User: The target is a bacterial DUF4402 domain-containing protein.

Target sequence: MLSFFAVVLSGLLWWAGTPARAAFAPTVALIPVSGIVTGQPESVKFSGQAQVSSELVLDTSKFNLPPAVILTFDLSGVSGTGSSSGAKYVAGGNGTNVYRRLVSADTVEITFPFTRGTTMSVSSAGLSSVRSGVVTFALSFDTNTGAITSGTANIAGPAFPY

Starting minibinder sequence: MSERIKKAIEFFKSNPKYFPNVSYYYDEEEKLYRFVNSKELNPKIGSYLITLFAFDEDGDFVSLKQEYFDDKKELEEEVKKYQ

The two are predicted to dock like this:
């Protein structure tokens, strides 16, 4: 008897996501990222997953405005391999925010810094090796909740040469 | 102006697919070269983007900021703030 109640309560907590909560907690999606930036000193092939959170903007209904979301991008799960050297590259731009009108399908472009090594935190001499790339997210949304229902991300184009 | 900043100017000019509308100026107060790119990603759903790059006097990358607008007029007004 007691073990059944514990299992049911644990299952309900595991299914957490009551749609009726007054303050919608941000939802999180893991979006696969892949692609190649070109340029000097070498091309870099990126792969991994970006963490994208979506927070519904609740004030829009109060002022009869279109609904919106705050999207937050975290690229810490994205890394690269140099095409000639085989060296590891790391992507930055963690915590980038955008405000978007909520639509069922949207495209968001993020310009992100990257550098050779395992961290973006380097000495002043190392900052001169930072390059930038572009990642394009194609995201699908539940227009009632602002949740990301699916997505893809592609890295392409020339790297910025600094 | 350093050679690295001149290379940044040429880089943005050479890649109009990714950086279609780039201007730059020197921020005397912060001592930074600021590059401003504006882009119409999808006008049908109101997807307009500004990207701000900042470089120091040596040409080292300092910061990046991006912002979206739902309206082309809002994007144009924001671009005018950076001159």
């Amino acid at each position: 008897m007691l073990s059944f109640f514990a299992v049911v309560l644990s299952g309900l907590l595991w299914w957490a996501g009551t749609p009726a909560r007054a303050a919608f907690a941000p939802t999180v999606a893991l979006i696969p990222v892949s692609g190649i930036v070109t340029g000097q000193p070498e091309s870099v092939k990126f792969s991994g997953q970006a963490q994208v959170s979506s927070e519904l903007v609740l004030d829009t209904s109060k002022f009869n405005l279109p609904p919106a979301v705050i999207l937050t991008f975290d690229l810490s799960g994205v890394s690269g391999t140099g095409s000639s050297s085989g060296a590891k590259y790391v992507a930055g731009g963690n915590g980038t925010n955008v405000y978007r009108r909520l639509v069922s399908a949207d495209t968001v472009e993020i310009t992100f810094p990257f550098t050779r090594g395992t961290t973006m935190s380097v000495s002043s001499a190392g900052l001169s090796s930072v390059r930038s790339g572009v990642v394009t997210f194609a995201l699908s949304f539940d227009t009632n909740t602002g949740a990301i229902t699916s997505g893809t991300a592609n890295i392409a184009g020339p790297a910025f040469p600094y | 102006m350093s050679e690295r900043i001149k290379k940044a100017i040429e880089f943005f000019k050479s890649n109009p697919k990714y950086f279609p509308n780039v201007s730059y100026y020197y921020d005397e107060e912060e001592k930074l070269y600021r590059f401003v790119n504006s882009k119409e990603l999808n006008p049908k759903i109101g997807s307009y983007l500004i990207t701000l790059f900042a470089f120091d006097e040596d040409g080292d990358f300092v910061s990046l900021k991006q912002e979206y607008f739902d309206d082309k007029k809002e994007l144009e007004e924001e671009v005018k703030k950076y001159q």

All structures and outcomes here come from computation, not from measured structures or affinities.

The first variant is D70Q. The binder's Asp70, in a loop, forms a salt bridge with target Arg100. How does glutamine fare?

Model: It is predicted to impair binding severely. The variant cannot be placed reliably on the target, so its contacts are unknown. Glutamine can hydrogen bond but has no negative charge, which suggests that the charge pairing with Arg100 matters.

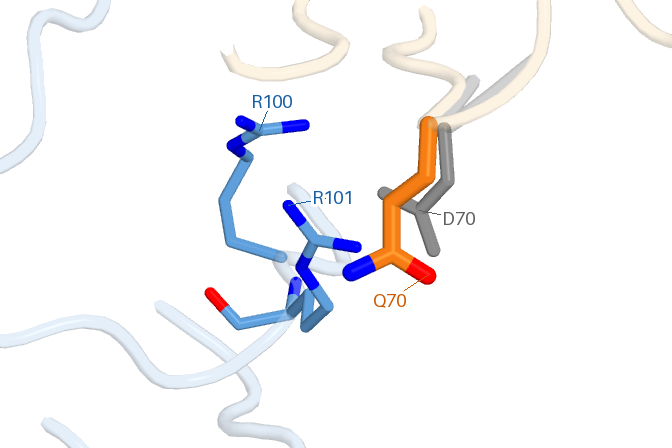
D70Q near target Arg100 and Arg101, with the old side chain in gray, the new one in orange and target residues in blue. In every panel, a dashed line is a polar contact in that particular model; a bond that most other predictions lack is treated as absent in the text.

User: What about S47P, F55Y and D60A together? In binder strand 3, Ser47 grazes target Arg100, Asp106 and Thr107, and Phe55 rests against target Phe160. The loop residue Asp60 brushes target Ser128.

Model: The calculation strongly disfavors this variant and finds no dependable binding mode. Proline could distort the strand, and tyrosine adds a hydroxyl to a nonpolar contact, but the effects cannot be separated.

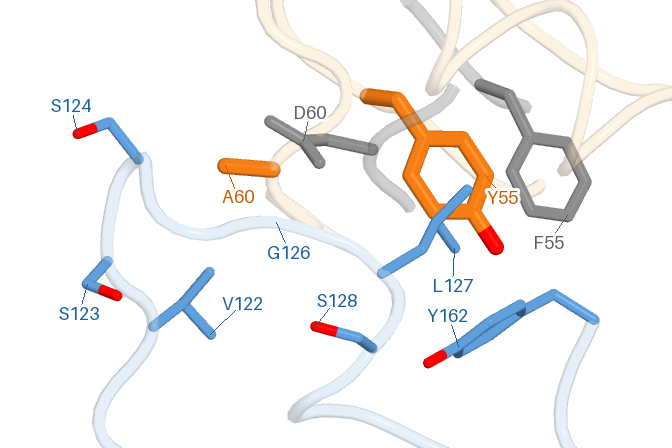
F55Y and D60A near target Leu127, Ser128 and Tyr162.

User: And F69Y? The binder's Phe69, in strand 4, only skims target Arg100.

Model: This substitution is predicted to be neutral. Tyrosine skims Arg100 too, so the added hydroxyl appears to offer little. The starting design remains the current lead.

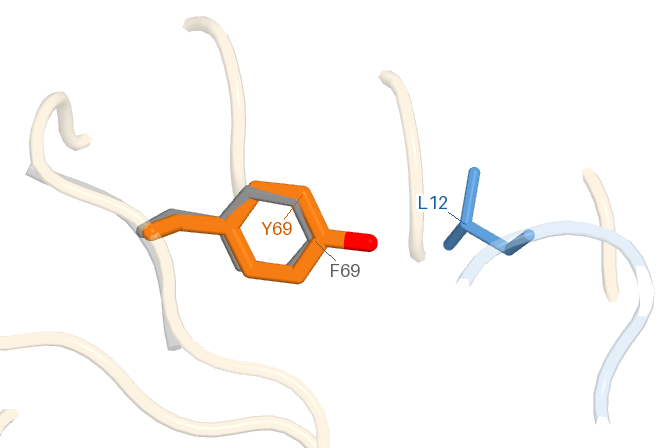
F69Y, shown with target Leu12.

User: Next come K7R, K39Q and S47T. Binder Lys7, in helix 1, lightly contacts target Tyr162, while Lys39, in strand 2, lies against target Glu109 and forms a salt bridge with it. Ser47 has its faint contacts around target Thr107.

Model: The combination is predicted to be deleterious, and no trustworthy complex emerges. Glutamine cannot supply the charge that pairs with Glu109, a plausible cost, although the other substitutions may contribute.

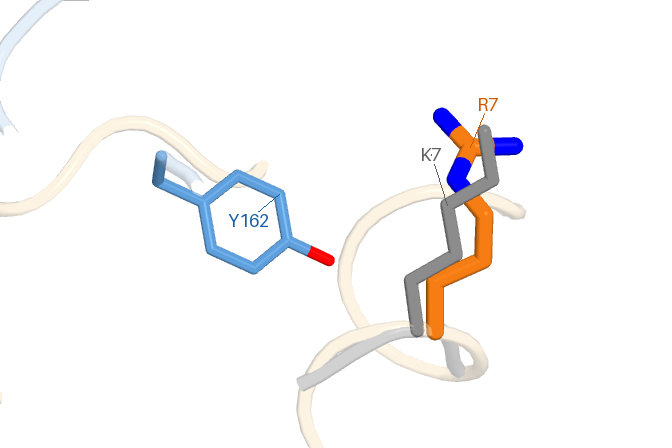
K7R beside target Tyr162.

User: How about R4M, F55D and G59P? Binder Arg4, in helix 1, leans on target Tyr162 and shares a backbone hydrogen bond with it. Phe55 meets target Phe160, and the loop residue Gly59 makes no consistent contact.

Model: Predicted binding is greatly impaired, with the binder's placement left uncertain. Aspartate would put a charge against an aromatic ring, and proline restricts a loop where glycine allows flexibility. Either could hurt, as could losing Arg4.

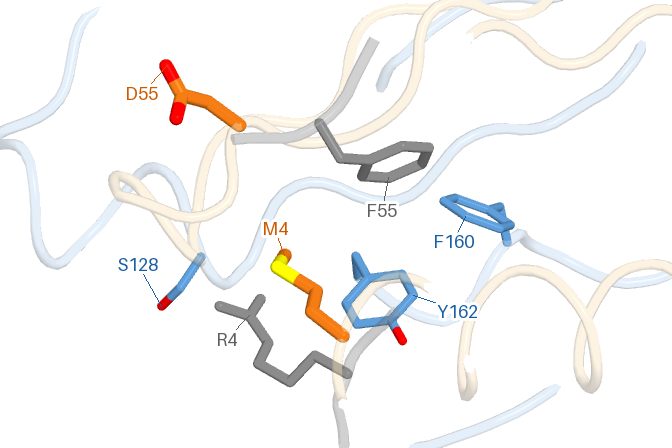
R4M and F55D near target Ser128, Phe160 and Tyr162.

User: What does K7E do alone, given the light touch of binder Lys7 on target Tyr162?

Model: The charge reversal comes out neutral in the calculation. Glu7 has no lasting contact with the target, and the binder sits somewhat differently. The lysine's contact seems dispensable in this design, and the current lead is unchanged.

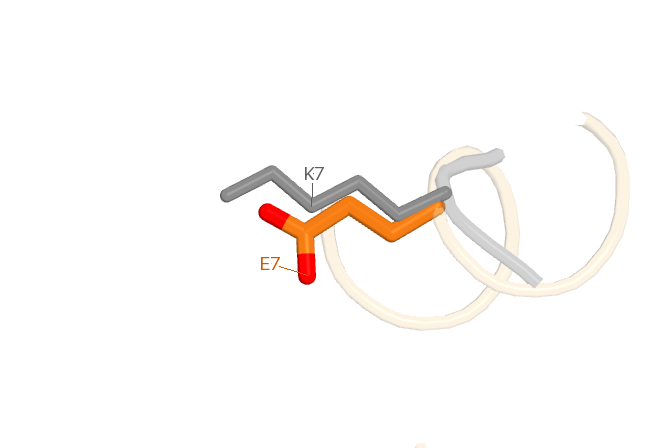
K7E, with no target residue close enough to draw.

User: And K39R, replacing the binder lysine that pairs with target Glu109?

Model: It is disfavored by the calculation. The bound arrangement becomes too uncertain to read. Since arginine keeps the positive charge, charge alone seems insufficient here, and lysine's slimmer tip may fit better.

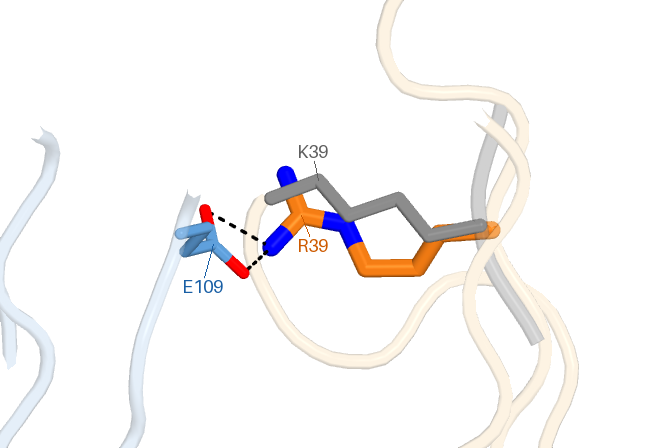
K39R beside target Glu109.

User: The next variant is A8V. Binder Ala8, in helix 1, nestles against target Phe160 and has a backbone hydrogen bond with target Tyr162.

Model: Valine is predicted to impair binding. No reliable complex is available to show why. Its branched side chain may crowd Phe160, and it also suits a helix less well than alanine does.

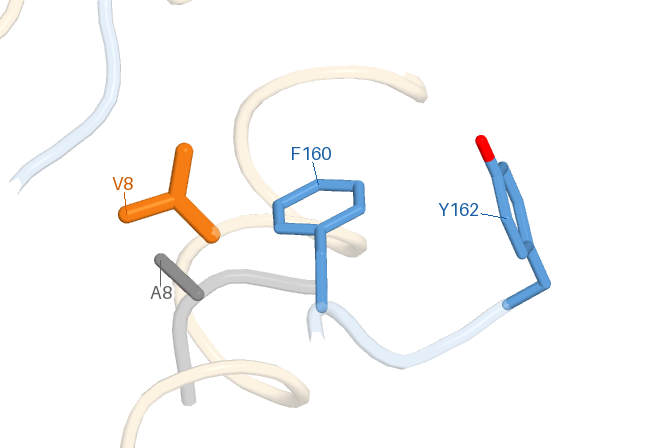
A8V near target Phe160 and Tyr162.

User: What about K44R? Lys44 lies in a binder loop and has no regular partner on the target.

Model: The prediction is essentially unchanged. Arginine finds no partner either, as might be expected for a conservative swap outside the contact surface. It is not carried forward.

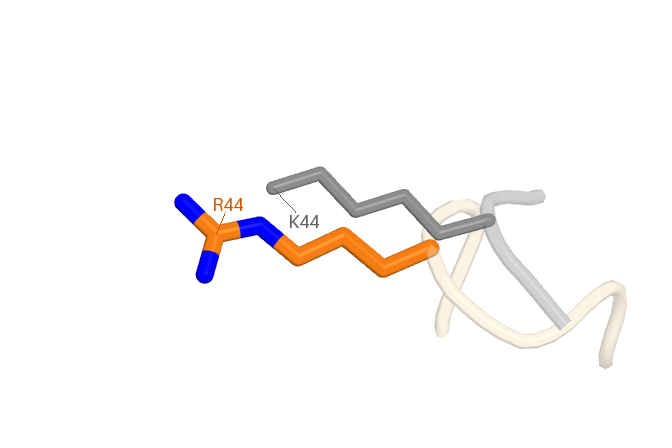
K44R, with no target residue near enough to appear.

User: Now R4E, A8I and I45N. Binder Arg4 and Ala8 contact target Tyr162, and Ala8 also meets Phe160. Ile45, in a binder loop, lies against target Asp106 and has a backbone hydrogen bond with Arg101.

Model: This set is predicted to be highly deleterious, leaving no well-defined complex. Isoleucine may repeat the difficulty of valine at position 8, but two separate parts of the interface change at once, so the cause stays open.

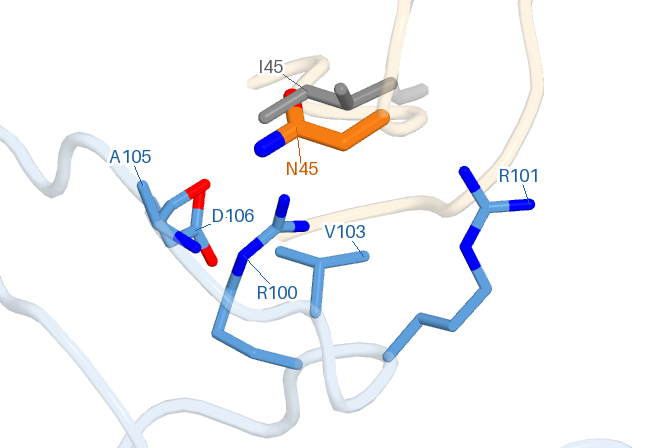
I45N near target Arg100, Arg101 and Asp106.

User: And A8F, F11I and I45E? Besides the Ala8 and Ile45 contacts, this involves binder Phe11, in helix 1, which covers target Pro158, Ala159, Phe160 and Pro161.

Model: The calculation disfavors the variant and cannot settle on how it binds. Phenylalanine may be too bulky at position 8, isoleucine lacks the broad ring of Phe11, and glutamate could be repelled by target Asp106. None is tested separately.

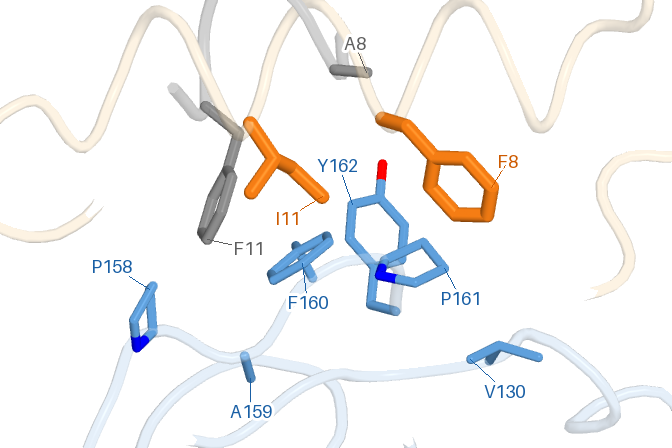
F11I and A8F near the target stretch from Pro158 to Tyr162.

User: What happens with Y18W? The binder's loop residue Tyr18 lies along target Ala156, Gly157 and Pro158, and hydrogen bonds to the Gly157 backbone.

Model: Tryptophan is predicted to improve binding. It gives up the hydrogen bond but stays against that stretch and also reaches target Val134. The larger ring probably covers this mostly nonpolar patch better. This variant becomes the current lead.

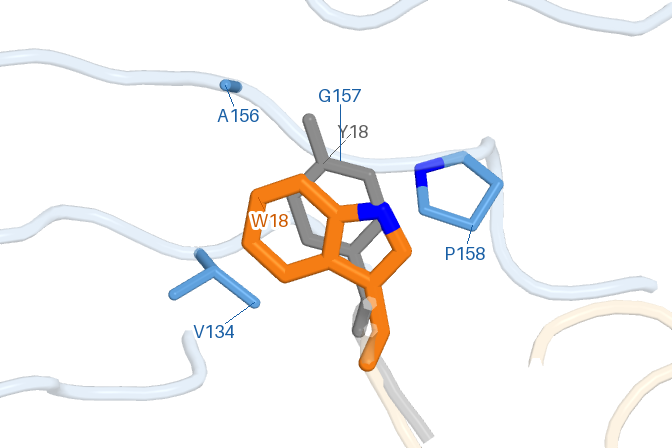
Y18W with target Val134, Ala156, Gly157 and Pro158.

User: On that lead, what do F11V, F61S and E78G do? Binder Phe11 spans target Pro158 to Pro161, and the loop residue Phe61 now meets target Val130 and Phe160. Glu78, in helix 2, has no persistent contact.

Model: Together they are strongly disfavored by the calculation. Val11 retains only Phe160 and Pro161, and Ser61 loses touch with the target. The binder repositions, its Leu64 leaving target Phe112 while its Ser47 gains a hydrogen bond to the target Thr107 backbone. Lost aromatic packing is a likely cause, though glycine could also weaken helix 2.

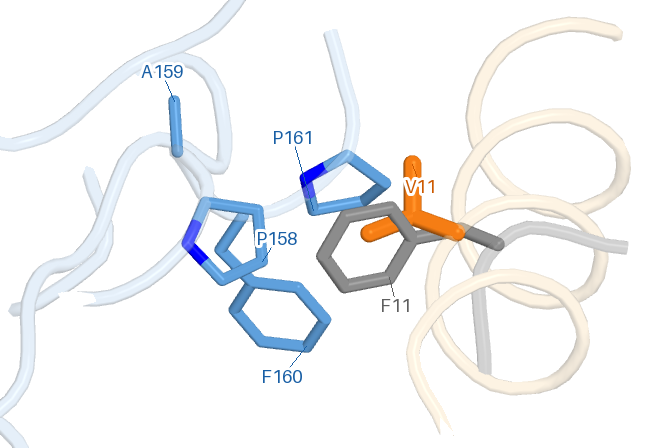
F11V beside target Pro158, Ala159, Phe160 and Pro161.

User: How about A8I, D60K and E78F? In the current lead, binder Ala8 just brushes target Pro161 and Tyr162, Asp60 grazes target Leu127 and Ser128, and Glu78 stays clear.

Model: A large impairment of binding is predicted. Ile8 only skims Pro161, while Lys60 settles against Ser128 and Phe78 contacts nothing consistently. Binder Ser47 gains a hydrogen bond to target Arg100, but Gly46 loses its backbone bond to that residue, and binder Phe61 comes off target Phe160. The result fits a preference for a small residue at position 8 without isolating it.

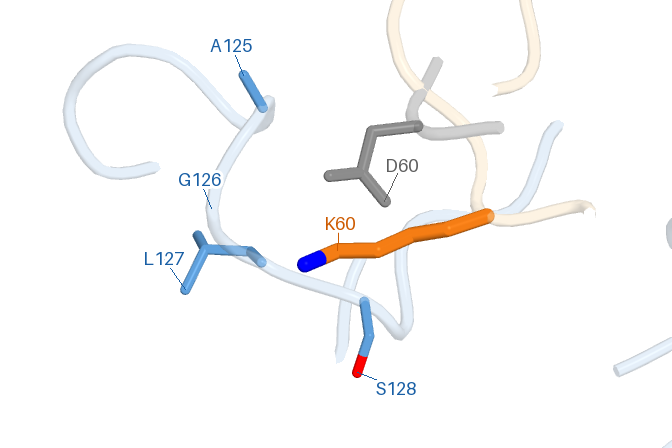
D60K near target Leu127 and Ser128.

User: What about I45N alone? In the current lead, binder Ile45 rests on target Asp106.

Model: It is predicted to be strongly deleterious. Asn45 makes only glancing contacts with target Arg101, Val103, Ala105 and Asp106. Binder Ser47 and Gln66 gain hydrogen bonds to target Arg100 and Thr111, respectively, but binder Leu64 loses target Phe112. In this setting, the new bonds apparently fail to make up for looser packing.

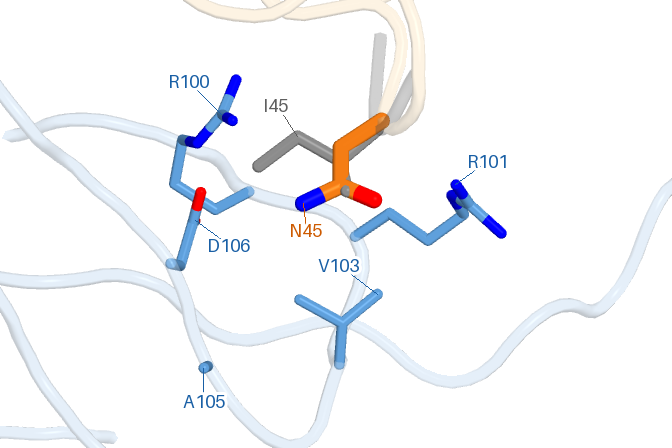
I45N among target Arg101, Val103, Ala105 and Asp106.

User: And I45N with T51R and Y68H? Binder Ile45 contacts target Asp106, and Thr51, in strand 3, grazes target Thr111. Tyr68, in strand 4, sits against target Val98, Arg100 and Val108 and hydrogen bonds to the Glu109 backbone.

Model: This variant is predicted to be highly beneficial, and it becomes the current lead, keeping Trp18. Arg51 forms a salt bridge with target Glu109, His68 preserves the tyrosine's contacts, and Asn45 again touches only lightly.

Elsewhere, binder Phe19 gains target Val134, Leu41 gains target Val108, and Ser47 bonds to the target Thr107 backbone. Binder Trp18 lets go of Val134 and Ala156, and Phe11 of Pro161. The salt bridge is an attractive explanation, but neither T51R nor Y68H is tested alone. Given its earlier cost, I45N may simply be tolerated in this company.

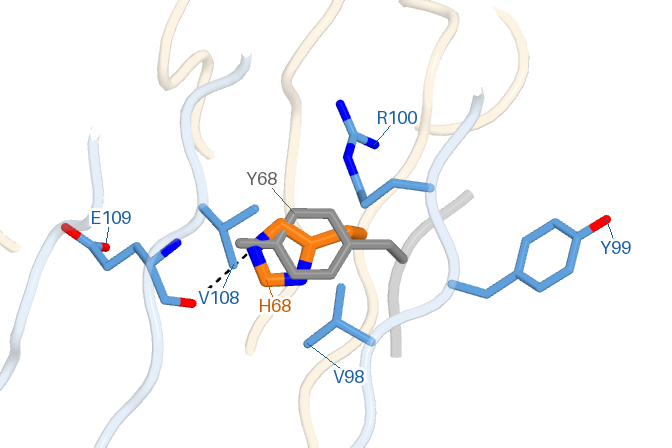
Y68H with target Val98, Arg100, Val108 and Glu109.

User: What does H68V do? Binder His68 lies against target Val98, Arg100 and Val108 and hydrogen bonds to the Glu109 backbone.

Model: The calculation disfavors it by a wide margin. Valine keeps Val98 and Arg100 but loses Val108 and the hydrogen bond. Binder Arg51 and Gln66 gain hydrogen bonds to target Thr111, yet Leu41 loses target Val108, Ser47 no longer rests on Thr107, and Phe69 loses its backbone bond to Arg100. Tyrosine and histidine both offer a flat ring with a polar group, which this site seems to need.

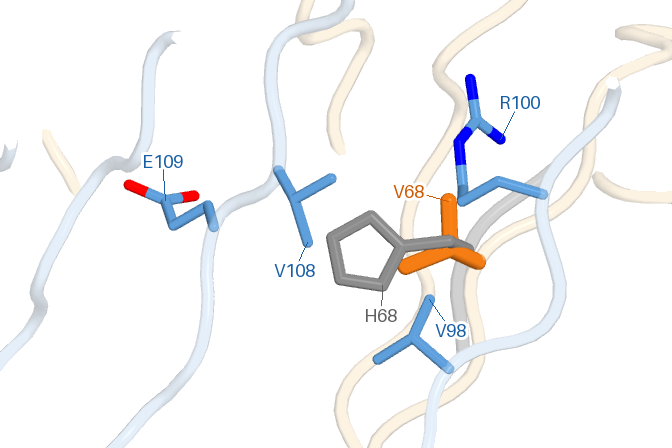
H68V with target Val98, Arg100, Val108 and Glu109.

User: Which design comes out best overall?

Model: The one carrying Y18W, I45N, T51R and Y68H. Its interface is modelled with confidence, and it is predicted to bind far better than the starting design.

Final sequence: MSERIKKAIEFFKSNPKWFPNVSYYYDEEEKLYRFVNSKELNPKNGSYLIRLFAFDEDGDFVSLKQEHFDDKKELEEEVKKYQ

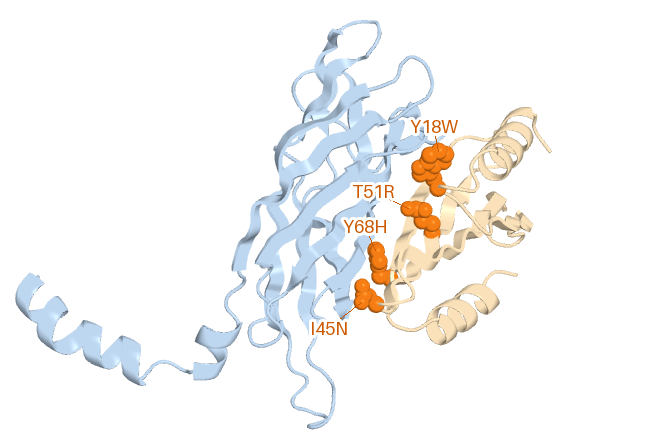
The final complex, with the target in pale blue, the binder in pale orange and the side chains that differ from the start as orange spheres.

User: What does this target want from a binder?

Model: Along the target's strands, the predictions favor complementary charges and backbone hydrogen bonds. Binder Asp70 pairs with target Arg100, and binder Lys39 and Arg51 pair with target Glu109. Position 68 favors a ring that can hydrogen bond to the Glu109 backbone, with binder Gly46, Ser47, Gln66 and Phe69 adding further bonds nearby.

Around the target loop from Gly157 to Tyr162, they favor broad nonpolar side chains. Tryptophan is preferred to tyrosine at binder position 18, and phenylalanines 11, 19, 53, 55 and 61 and Leu64 line this region, although their individual contributions are untested.

The predictions argue against neutralizing Asp70, replacing Lys39 even with arginine, enlarging Ala8 or putting valine at position 68. Asn45 is disfavored alone and appears in a favored design only alongside Arg51 and His68. The single substitutions tried at positions 7, 44 and 69 offer no predicted gain.